# Reading a nanobody interface with GrlR

The target is GrlR, a negative regulator of type III secretion, from Rhodopseudomonas: MTNCLRGFYTAEFETARKKAHGVVMLQDGQIRGGDSSFAYVGSYTQDGARVFGNLRGTRHANADHPDHYSVFGIDPVDVDFDGVASDGYVSIEGSARETPSLSMRALLKRIGD

The starting binder is a nanobody of 125 residues: QVQLQESGGGLVQPGSSLRLSCAASGFEFDMYYMHWVRQAPGKGPEWVSIIGLLRGITNYATSVKGRFSISRDNPSKTLYLQMNSLRPEDSAVYYCARDAFFDSSSYYYGYFDYRGQGTQVTVSS

Co-folded model of the target and the binder:
Amino acid sequence: MTNCLRGFYTAEFETARKKAHGVVMLQDGQIRGGDSSFAYVGSYTQDGARVFGNLRGTRHANADHPDHYSVFGIDPVDVDFDGVASDGYVSIEGSARETPSLSMRALLKRIGD
Amino acid sequence: QVQLQESGGGLVQPGSSLRLSCAASGFEFDMYYMHWVRQAPGKGPEWVSIIGLLRGITNYATSVKGRFSISRDNPSKTLYLQMNSLRPEDSAVYYCARDAFFDSSSYYYGYFDYRGQGTQVTVSS
């Protein structure tokens, strides 16, 4: 049986446009988290070490600060992703539906339950 | 321990094709982006290509785009580089490399923490 993904993670995201850092909780197929500008709500499915799903980023902070952009340069953003989980890490790649040519990489690192 | 072993190089004429292979062991191969990097005599290393995970995200140096194709086979833990329409300027030692992932020094080229010993490609008439 594969390891359960449930837990609290730091998240590092990047695209060609910028990098961002946030936190996420993974539990029972649900994703909840955020960074200083965006709230993350989504879902995942785990099949062995493979993880895939969707996440919606919605702004919760004032847009007049230049460093409050999403890594895709849009909001709200819907991200479809796939990833591989191992030993408390989840290595992820994905794209936003609104900018499908802009690839995203992410790394989740488990820091708690 | 991480091991990467390149093979498939050789001496070929301009316009020929070669397929390089890189056998990986000692780590969770399918978790890592992988690169090809090359180094010609008397020059610094040149990034060639990167491949991602399940989505098959790829990117290439401008000098090889349209001629080279990176691929991977996760069950066999093998990385490939298909090189078509080879030119004399493609002559180099080719290395596969494991991406360091989110190292701040190289976003799109990746910063790698391990590479193999390389395989020589020589394109001449």

The site lies mostly on the target's strands. It offers hydrophobic side chains at V84, Y89 and L107, an acidic patch at D80, D82 and E93, and further charges at E12, E14 and R105. The nanobody meets it with three loops, CDR1, CDR2 and CDR3. Numbering runs sequentially along each chain and follows no antibody scheme.

All structures and binding effects here come from computation, and only experiments could confirm them. Each mutant is built on the best design so far, called the reference, and is compared with it.

## CDR2, CDR3 and the charged surface

What does R55->Y + Y107->L do to the starting design? It scores far below it. In CDR2, the binder's R55 forms a salt bridge with target D82 and hydrogen bonds to the backbone of target D80 and E93, while Y107 in CDR3 rests against target E14. Tyrosine cannot supply arginine's charge, but the mutant has no reliable placement, so neither mutation can be singled out.

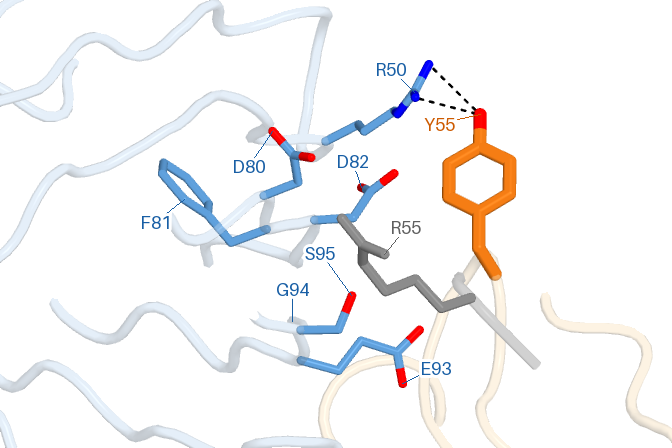
R55->Y is shown near target D80, D82 and E93, with the old side chain gray, the new one orange and target residues blue. Here and below, any dashes link polar atoms that lie close in one sampled model; the text counts only contacts that most of the models share.

How does L54->M + D99->N + S104->F fare? It is a much poorer predicted binder. Originally, L54 in CDR2 lies against target R50, D82 and V84, while in CDR3, D99 pairs with target R105 and S104 grazes target K19. Asparagine keeps roughly the shape of aspartate without its charge, so a lost salt bridge is one plausible cause, though the new contacts are uncertain.

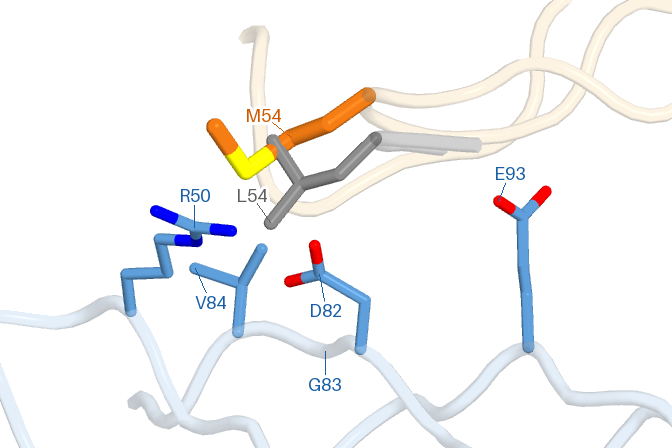
L54->M is shown among target R50, D82 and V84.

What about I57->N + F101->D? The pair is predicted to be strongly deleterious. The binder's I57 touches target E93, and its F101 covers target R105 and L107. An aspartate might seem a natural partner for that arginine, but both mutations remove nonpolar surface and add groups that are costly to take out of water. That may be why no convincing complex emerges.

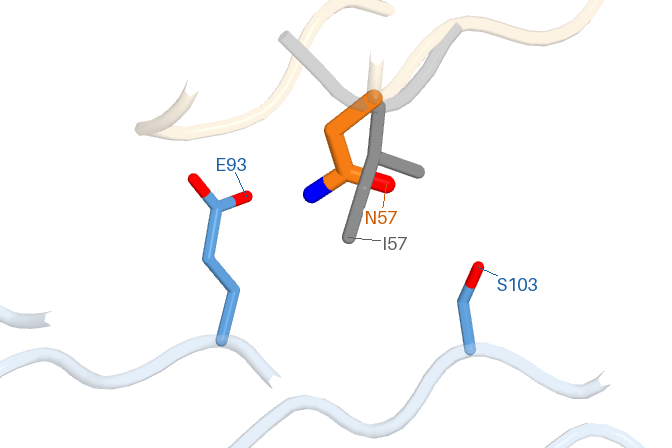
I57->N is overlaid on the reference pose beside target E93 and S103.

Where does L53->K + Y108->I stand? The modelled interaction gets much weaker, with no dependable pose. In the reference, the binder's L53 sits against target S91 and E93, its backbone hydrogen bonded to the latter, and Y108 touches target A16. Although a glutamate is nearby, lysine may be poorly suited to this close packing; losing the CDR3 ring could also contribute.

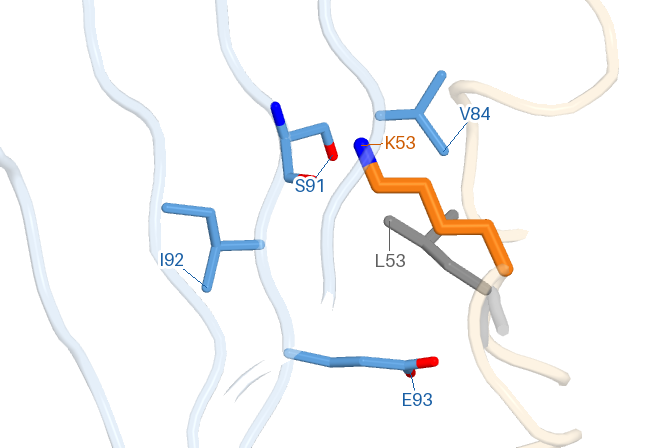
L53->K is overlaid on the reference pose near target V84, S91 and E93.

What follows from L53->V + F102->Y + Y108->F? This mutant scores far below the reference. The binder's F102 spans target E12, F13, E14, R105, A106 and L107, and now gains a hydroxyl. Valine shortens the side chain facing target S91, and the ring beside target A16 loses its hydroxyl. The mutant cannot be placed with confidence, and the old contacts do not reveal why such conservative changes cost so much.

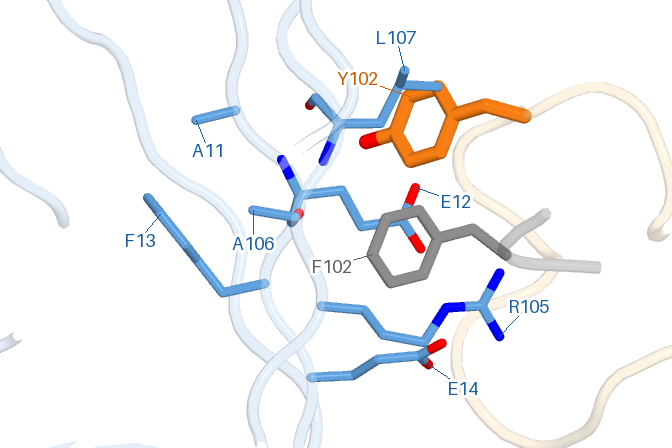
F102->Y is drawn on the reference pose with target E12, E14, R105 and L107.

## CDR1 and its neighbours on the strands

How does D30->S + M31->F + L53->F compare? It is a poorer predicted binder. In CDR1, D30 touches target V84, and M31 lies across target V84, S86, Y89 and S91. The binder's L53 also reaches target S91, so two new rings might crowd each other. Without a trustworthy pose, that remains a guess.

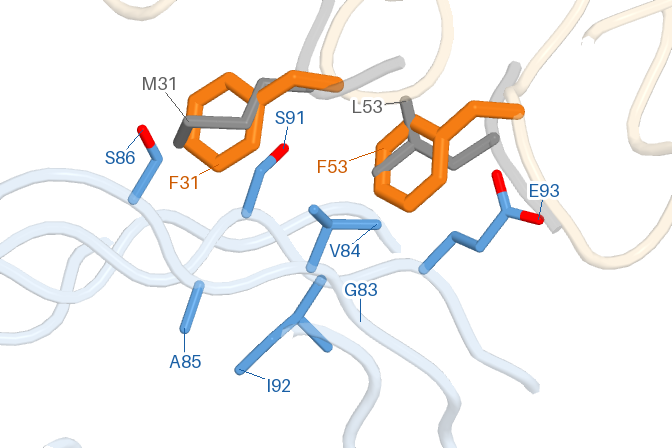
M31->F + L53->F is shown against target V84, S86, S91 and E93.

What is the effect of Y33->L + R55->T + I57->L? It is expected to hurt a great deal. All three original binder residues contact target E93, Y33 through a hydrogen bond, and Y33 also leans on target R105. The mutations remove a ring and a positive charge together, perhaps disturbing too much around one glutamate, and the resulting arrangement is unresolved.

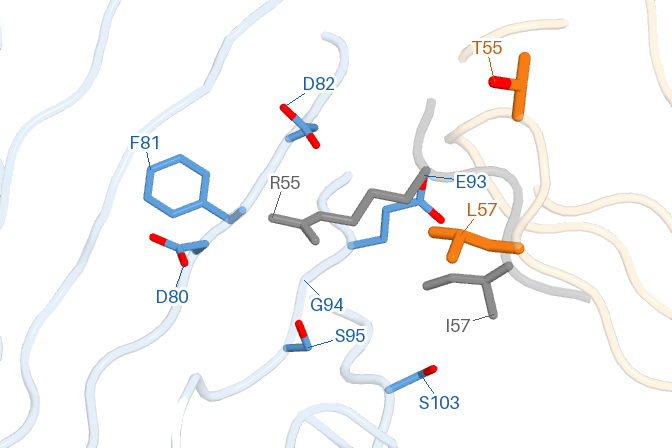
R55->T + I57->L is overlaid on the reference pose near target D82, E93 and S103.

And R55->S + F102->M + S104->R? The modelled interaction gets weaker, and its geometry is uncertain. Serine cannot keep the salt bridge to target D82, methionine replaces the broad ring between target E12 and L107, and a long, charged side chain appears where the binder only brushed target K19. Poorer packing by methionine is a possible cause, but it is not tested alone.

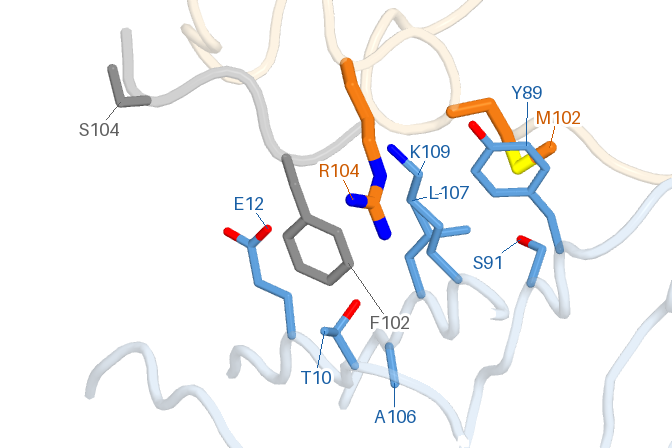
F102->M + S104->R is drawn on the reference pose with target E12, Y89, L107 and K109.

What happens with M31->F + Y111->N? It scores far above the starting design and becomes the reference, with both mutations carried forward. The binder's F31 keeps methionine's contacts and the backbone hydrogen bond to target S91, and also reaches target V90. Position 111 in CDR3 has no lasting target contact before or after. A flat ring settling onto the strands is thus the likelier explanation, though N111 could act through loop shape.

Nearby contacts shift too. The binder's L53 gains target I92 and the G56 backbone bonds to target E93, while Y33 loses its hydrogen bond to that glutamate and R55 loses its bond to the glutamate's backbone.

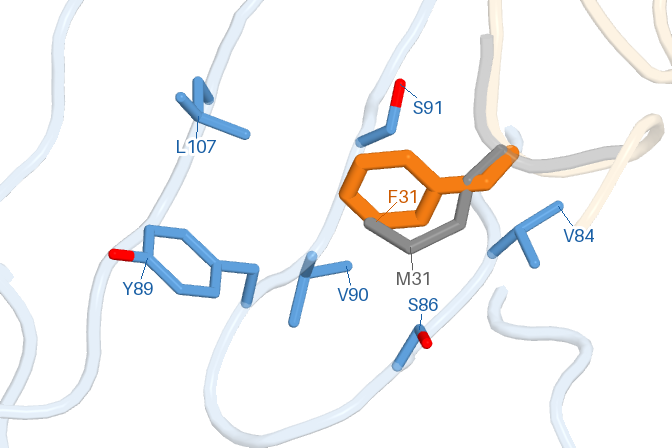
M31->F is shown with target V84, S86, Y89, V90 and S91.

## Around target E93 and R105

How does this reference respond to G52->P + F101->Y? The pair is predicted to be highly deleterious. The binder's G52 only skims target E93, while F101 now lies against target S91 and L107. Proline could distort the start of CDR2, or the added hydroxyl could fit poorly against the target. No reliable pose is available to distinguish these ideas.

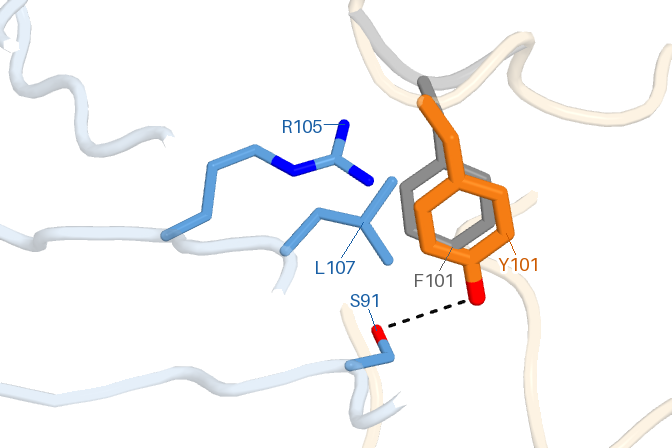
F101->Y is shown beside target S91, R105 and L107.

What comes of L53->I + R55->S + F102->Y? The combination is predicted to be about neutral, and the reference stays. The binder's I53 keeps leucine's contacts and adds target G83 and V84. Meanwhile, S55 gives up the salt bridge and hardly reaches target E93, and Y102 makes no consistent contact. Extra packing may offset the losses, or the lost contacts may matter less than they appear to.

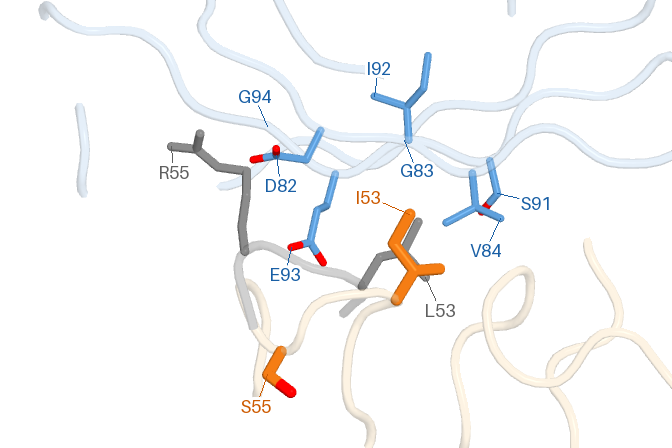
L53->I + R55->S is shown near target D82, V84, S91 and E93.

What if the mutant is R55->S + Y108->F? It scores about level with the reference and is not kept. The binder's S55 loses arginine's links to target D82 and S95, but hydrogen bonds to target E93 through both side chain and backbone. Either ring at binder position 108 touches target E14. In this background, the salt bridge to D82 appears dispensable.

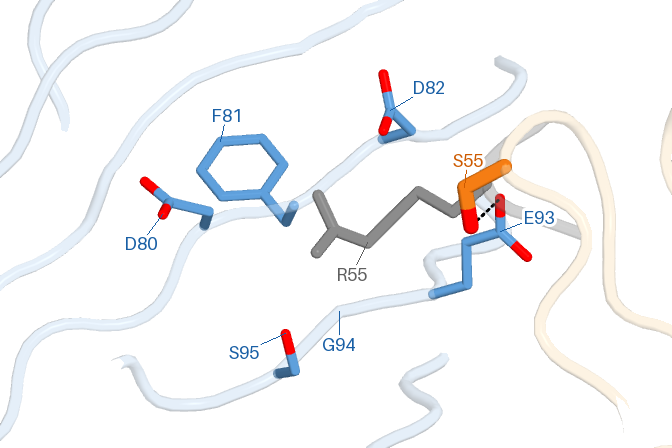
R55->S is shown among target D80, D82, E93 and S95.

Where does Y33->A + F102->Y land? It is a far poorer predicted binder, with no well-defined placement. Both original binder rings press against target R105, and alanine removes one entirely. Since F102->Y also occurs in a neutral mutant, suspicion falls on the gap at binder position 33, although the accompanying mutations differ.

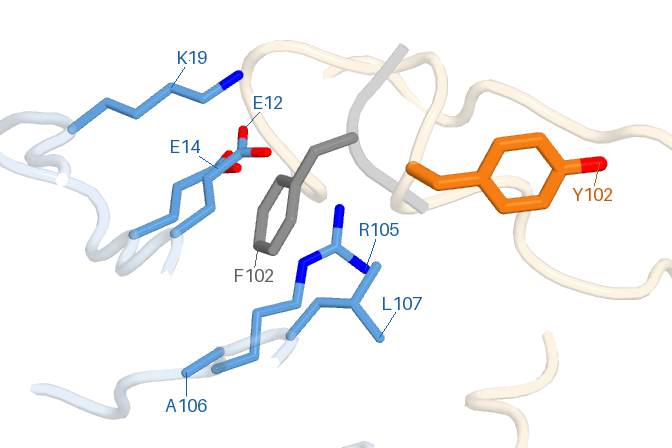
F102->Y is shown with target E12, E14, R105 and L107.

What does L53->N + F101->H do? The modelled interaction gets much weaker. The binder's N53 forms hydrogen bonds with target S91 but loses leucine's packing along target S91, I92 and E93, and H101 only grazes the surface that phenylalanine covered. Elsewhere in the binder, L54 trades target R50 for G83, I57 gains target R105, and R55 loses its salt bridge and its backbone bond to target E93. New hydrogen bonds seem a poor exchange for nonpolar packing here.

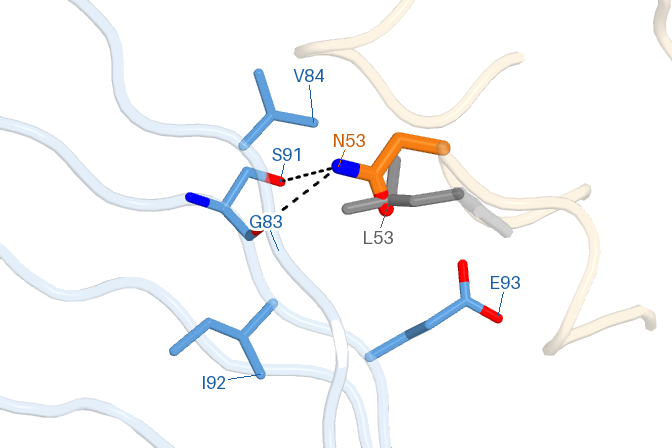
L53->N is shown beside target S91, I92 and E93.

How about Y33->S + L54->F + Y108->F? It scores far below the reference, and its contacts cannot be assigned reliably. Serine removes the binder's ring beside target R105, phenylalanine enlarges the side chain facing target R50 and D82, and the ring at target E14 loses a hydroxyl. This echoes the leucine and alanine mutants at binder position 33, suggesting a need for an aromatic residue there.

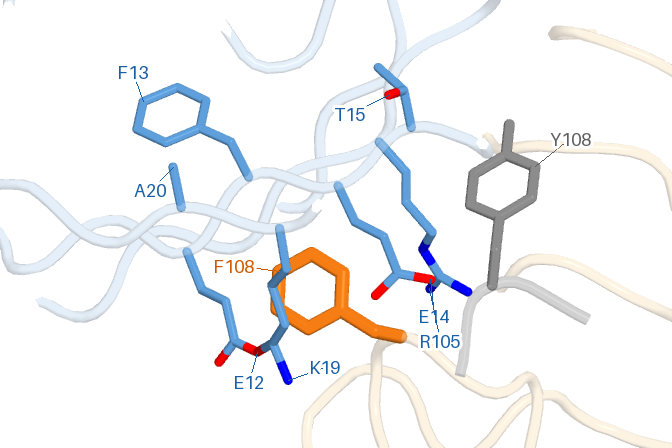
Y108->F is overlaid on the reference pose near target E14, T15 and K19.

## CDR1 and the rim of the site

What is the result of E28->T + Y33->F? It is expected to help, and both mutations pass into the new reference. Binder position 28 barely reaches target S86 with either side chain. The binder's F33 keeps the contact with target R105 and adds packing against target E93. Tyrosine had already lost its hydrogen bond there, so shedding an unused hydroxyl may be useful, though a contribution from T28 cannot be excluded.

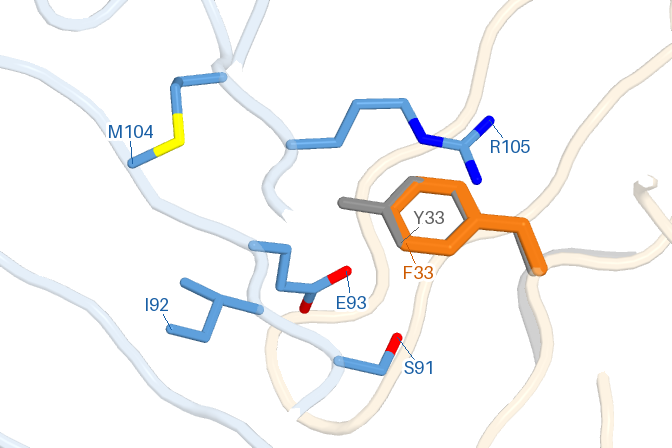
Y33->F is shown with target S91, E93 and R105.

How does F31->N + D99->Y + F102->K turn out? It is predicted to be severely deleterious and yields no credible pose. The binder's F31, which by now also reaches target L107, gives way to a small polar residue. Tyrosine removes the charge paired with target R105, and lysine puts a positive charge where a ring lay against that same arginine. Any of the three could be responsible.

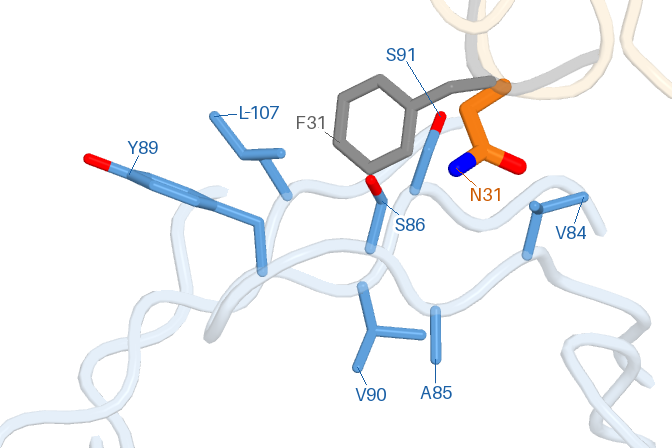
F31->N is drawn on the reference pose with target V84, Y89, S91 and L107.

What does D30->V + L54->F + Y108->G bring? It is a better predicted binder, and all three mutations are kept. The binder's V30 still touches target V84, now with a nonpolar side chain, and F54 adds that valine to its contacts with target R50 and D82. G108 gives up tyrosine's contact with target E14 and its hydrogen bond to target S103. The binder's L53 also loses target I92, and G56 its bond to target E93.

Hydrophobic packing around target V84 may outweigh these losses, although no mutation is isolated. L54->F also appears in a much poorer mutant alongside Y33->S, a reminder that a combination's result need not apply to each of its parts.

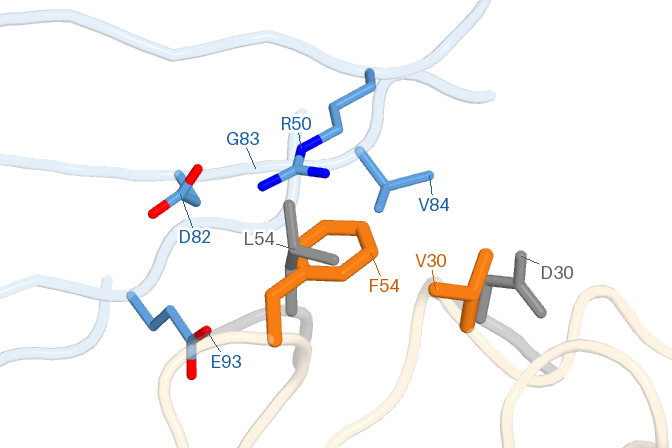
L54->F + D30->V is shown near target R50, D82 and V84.

## What GrlR wants from a binder

The best design overall carries E28->T + D30->V + M31->F + Y33->F + L54->F + Y108->G + Y111->N. It is a far better predicted binder than the start, and its interface is modelled with confidence.

Its sequence is: QVQLQESGGGLVQPGSSLRLSCAASGFTFVFYFMHWVRQAPGKGPEWVSIIGLFRGITNYATSVKGRFSISRDNPSKTLYLQMNSLRPEDSAVYYCARDAFFDSSSYGYGNFDYRGQGTQVTVSS

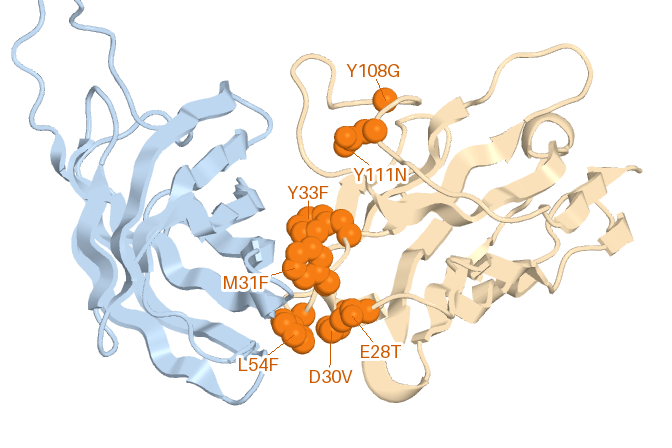
The whole final complex is shown with the target pale blue, the binder pale orange and the side chains that differ from the start as orange spheres.

The predictions favor aromatic and hydrophobic coverage of the target's strands. In CDR1, that means phenylalanine at 31, spread over target V84, Y89, V90, S91 and L107, and a ring at 33, apparently best as phenylalanine, against target E93 and R105. The binder's V30 and F54 add nonpolar contact around target V84. In CDR2, leucine or isoleucine suits position 53, and the loop's backbone hydrogen bonds to target E93.

In CDR3, the favored designs all keep D99 opposite target R105 and phenylalanines at 101 and 102 beside target L107, although tyrosine at 102 is tolerated in one combination. Once F31 is present, binder position 55 can accept serine and position 108 can do without its ring.

The predictions disfavor combinations that remove the ring at binder position 33, put polar or charged residues at 31, 53 or 101, take the charge from 99, or introduce proline at 52. Because every mutant changes several residues, these preferences are inferences. Together they favor preserving close nonpolar packing over exchanging it for new polar contacts.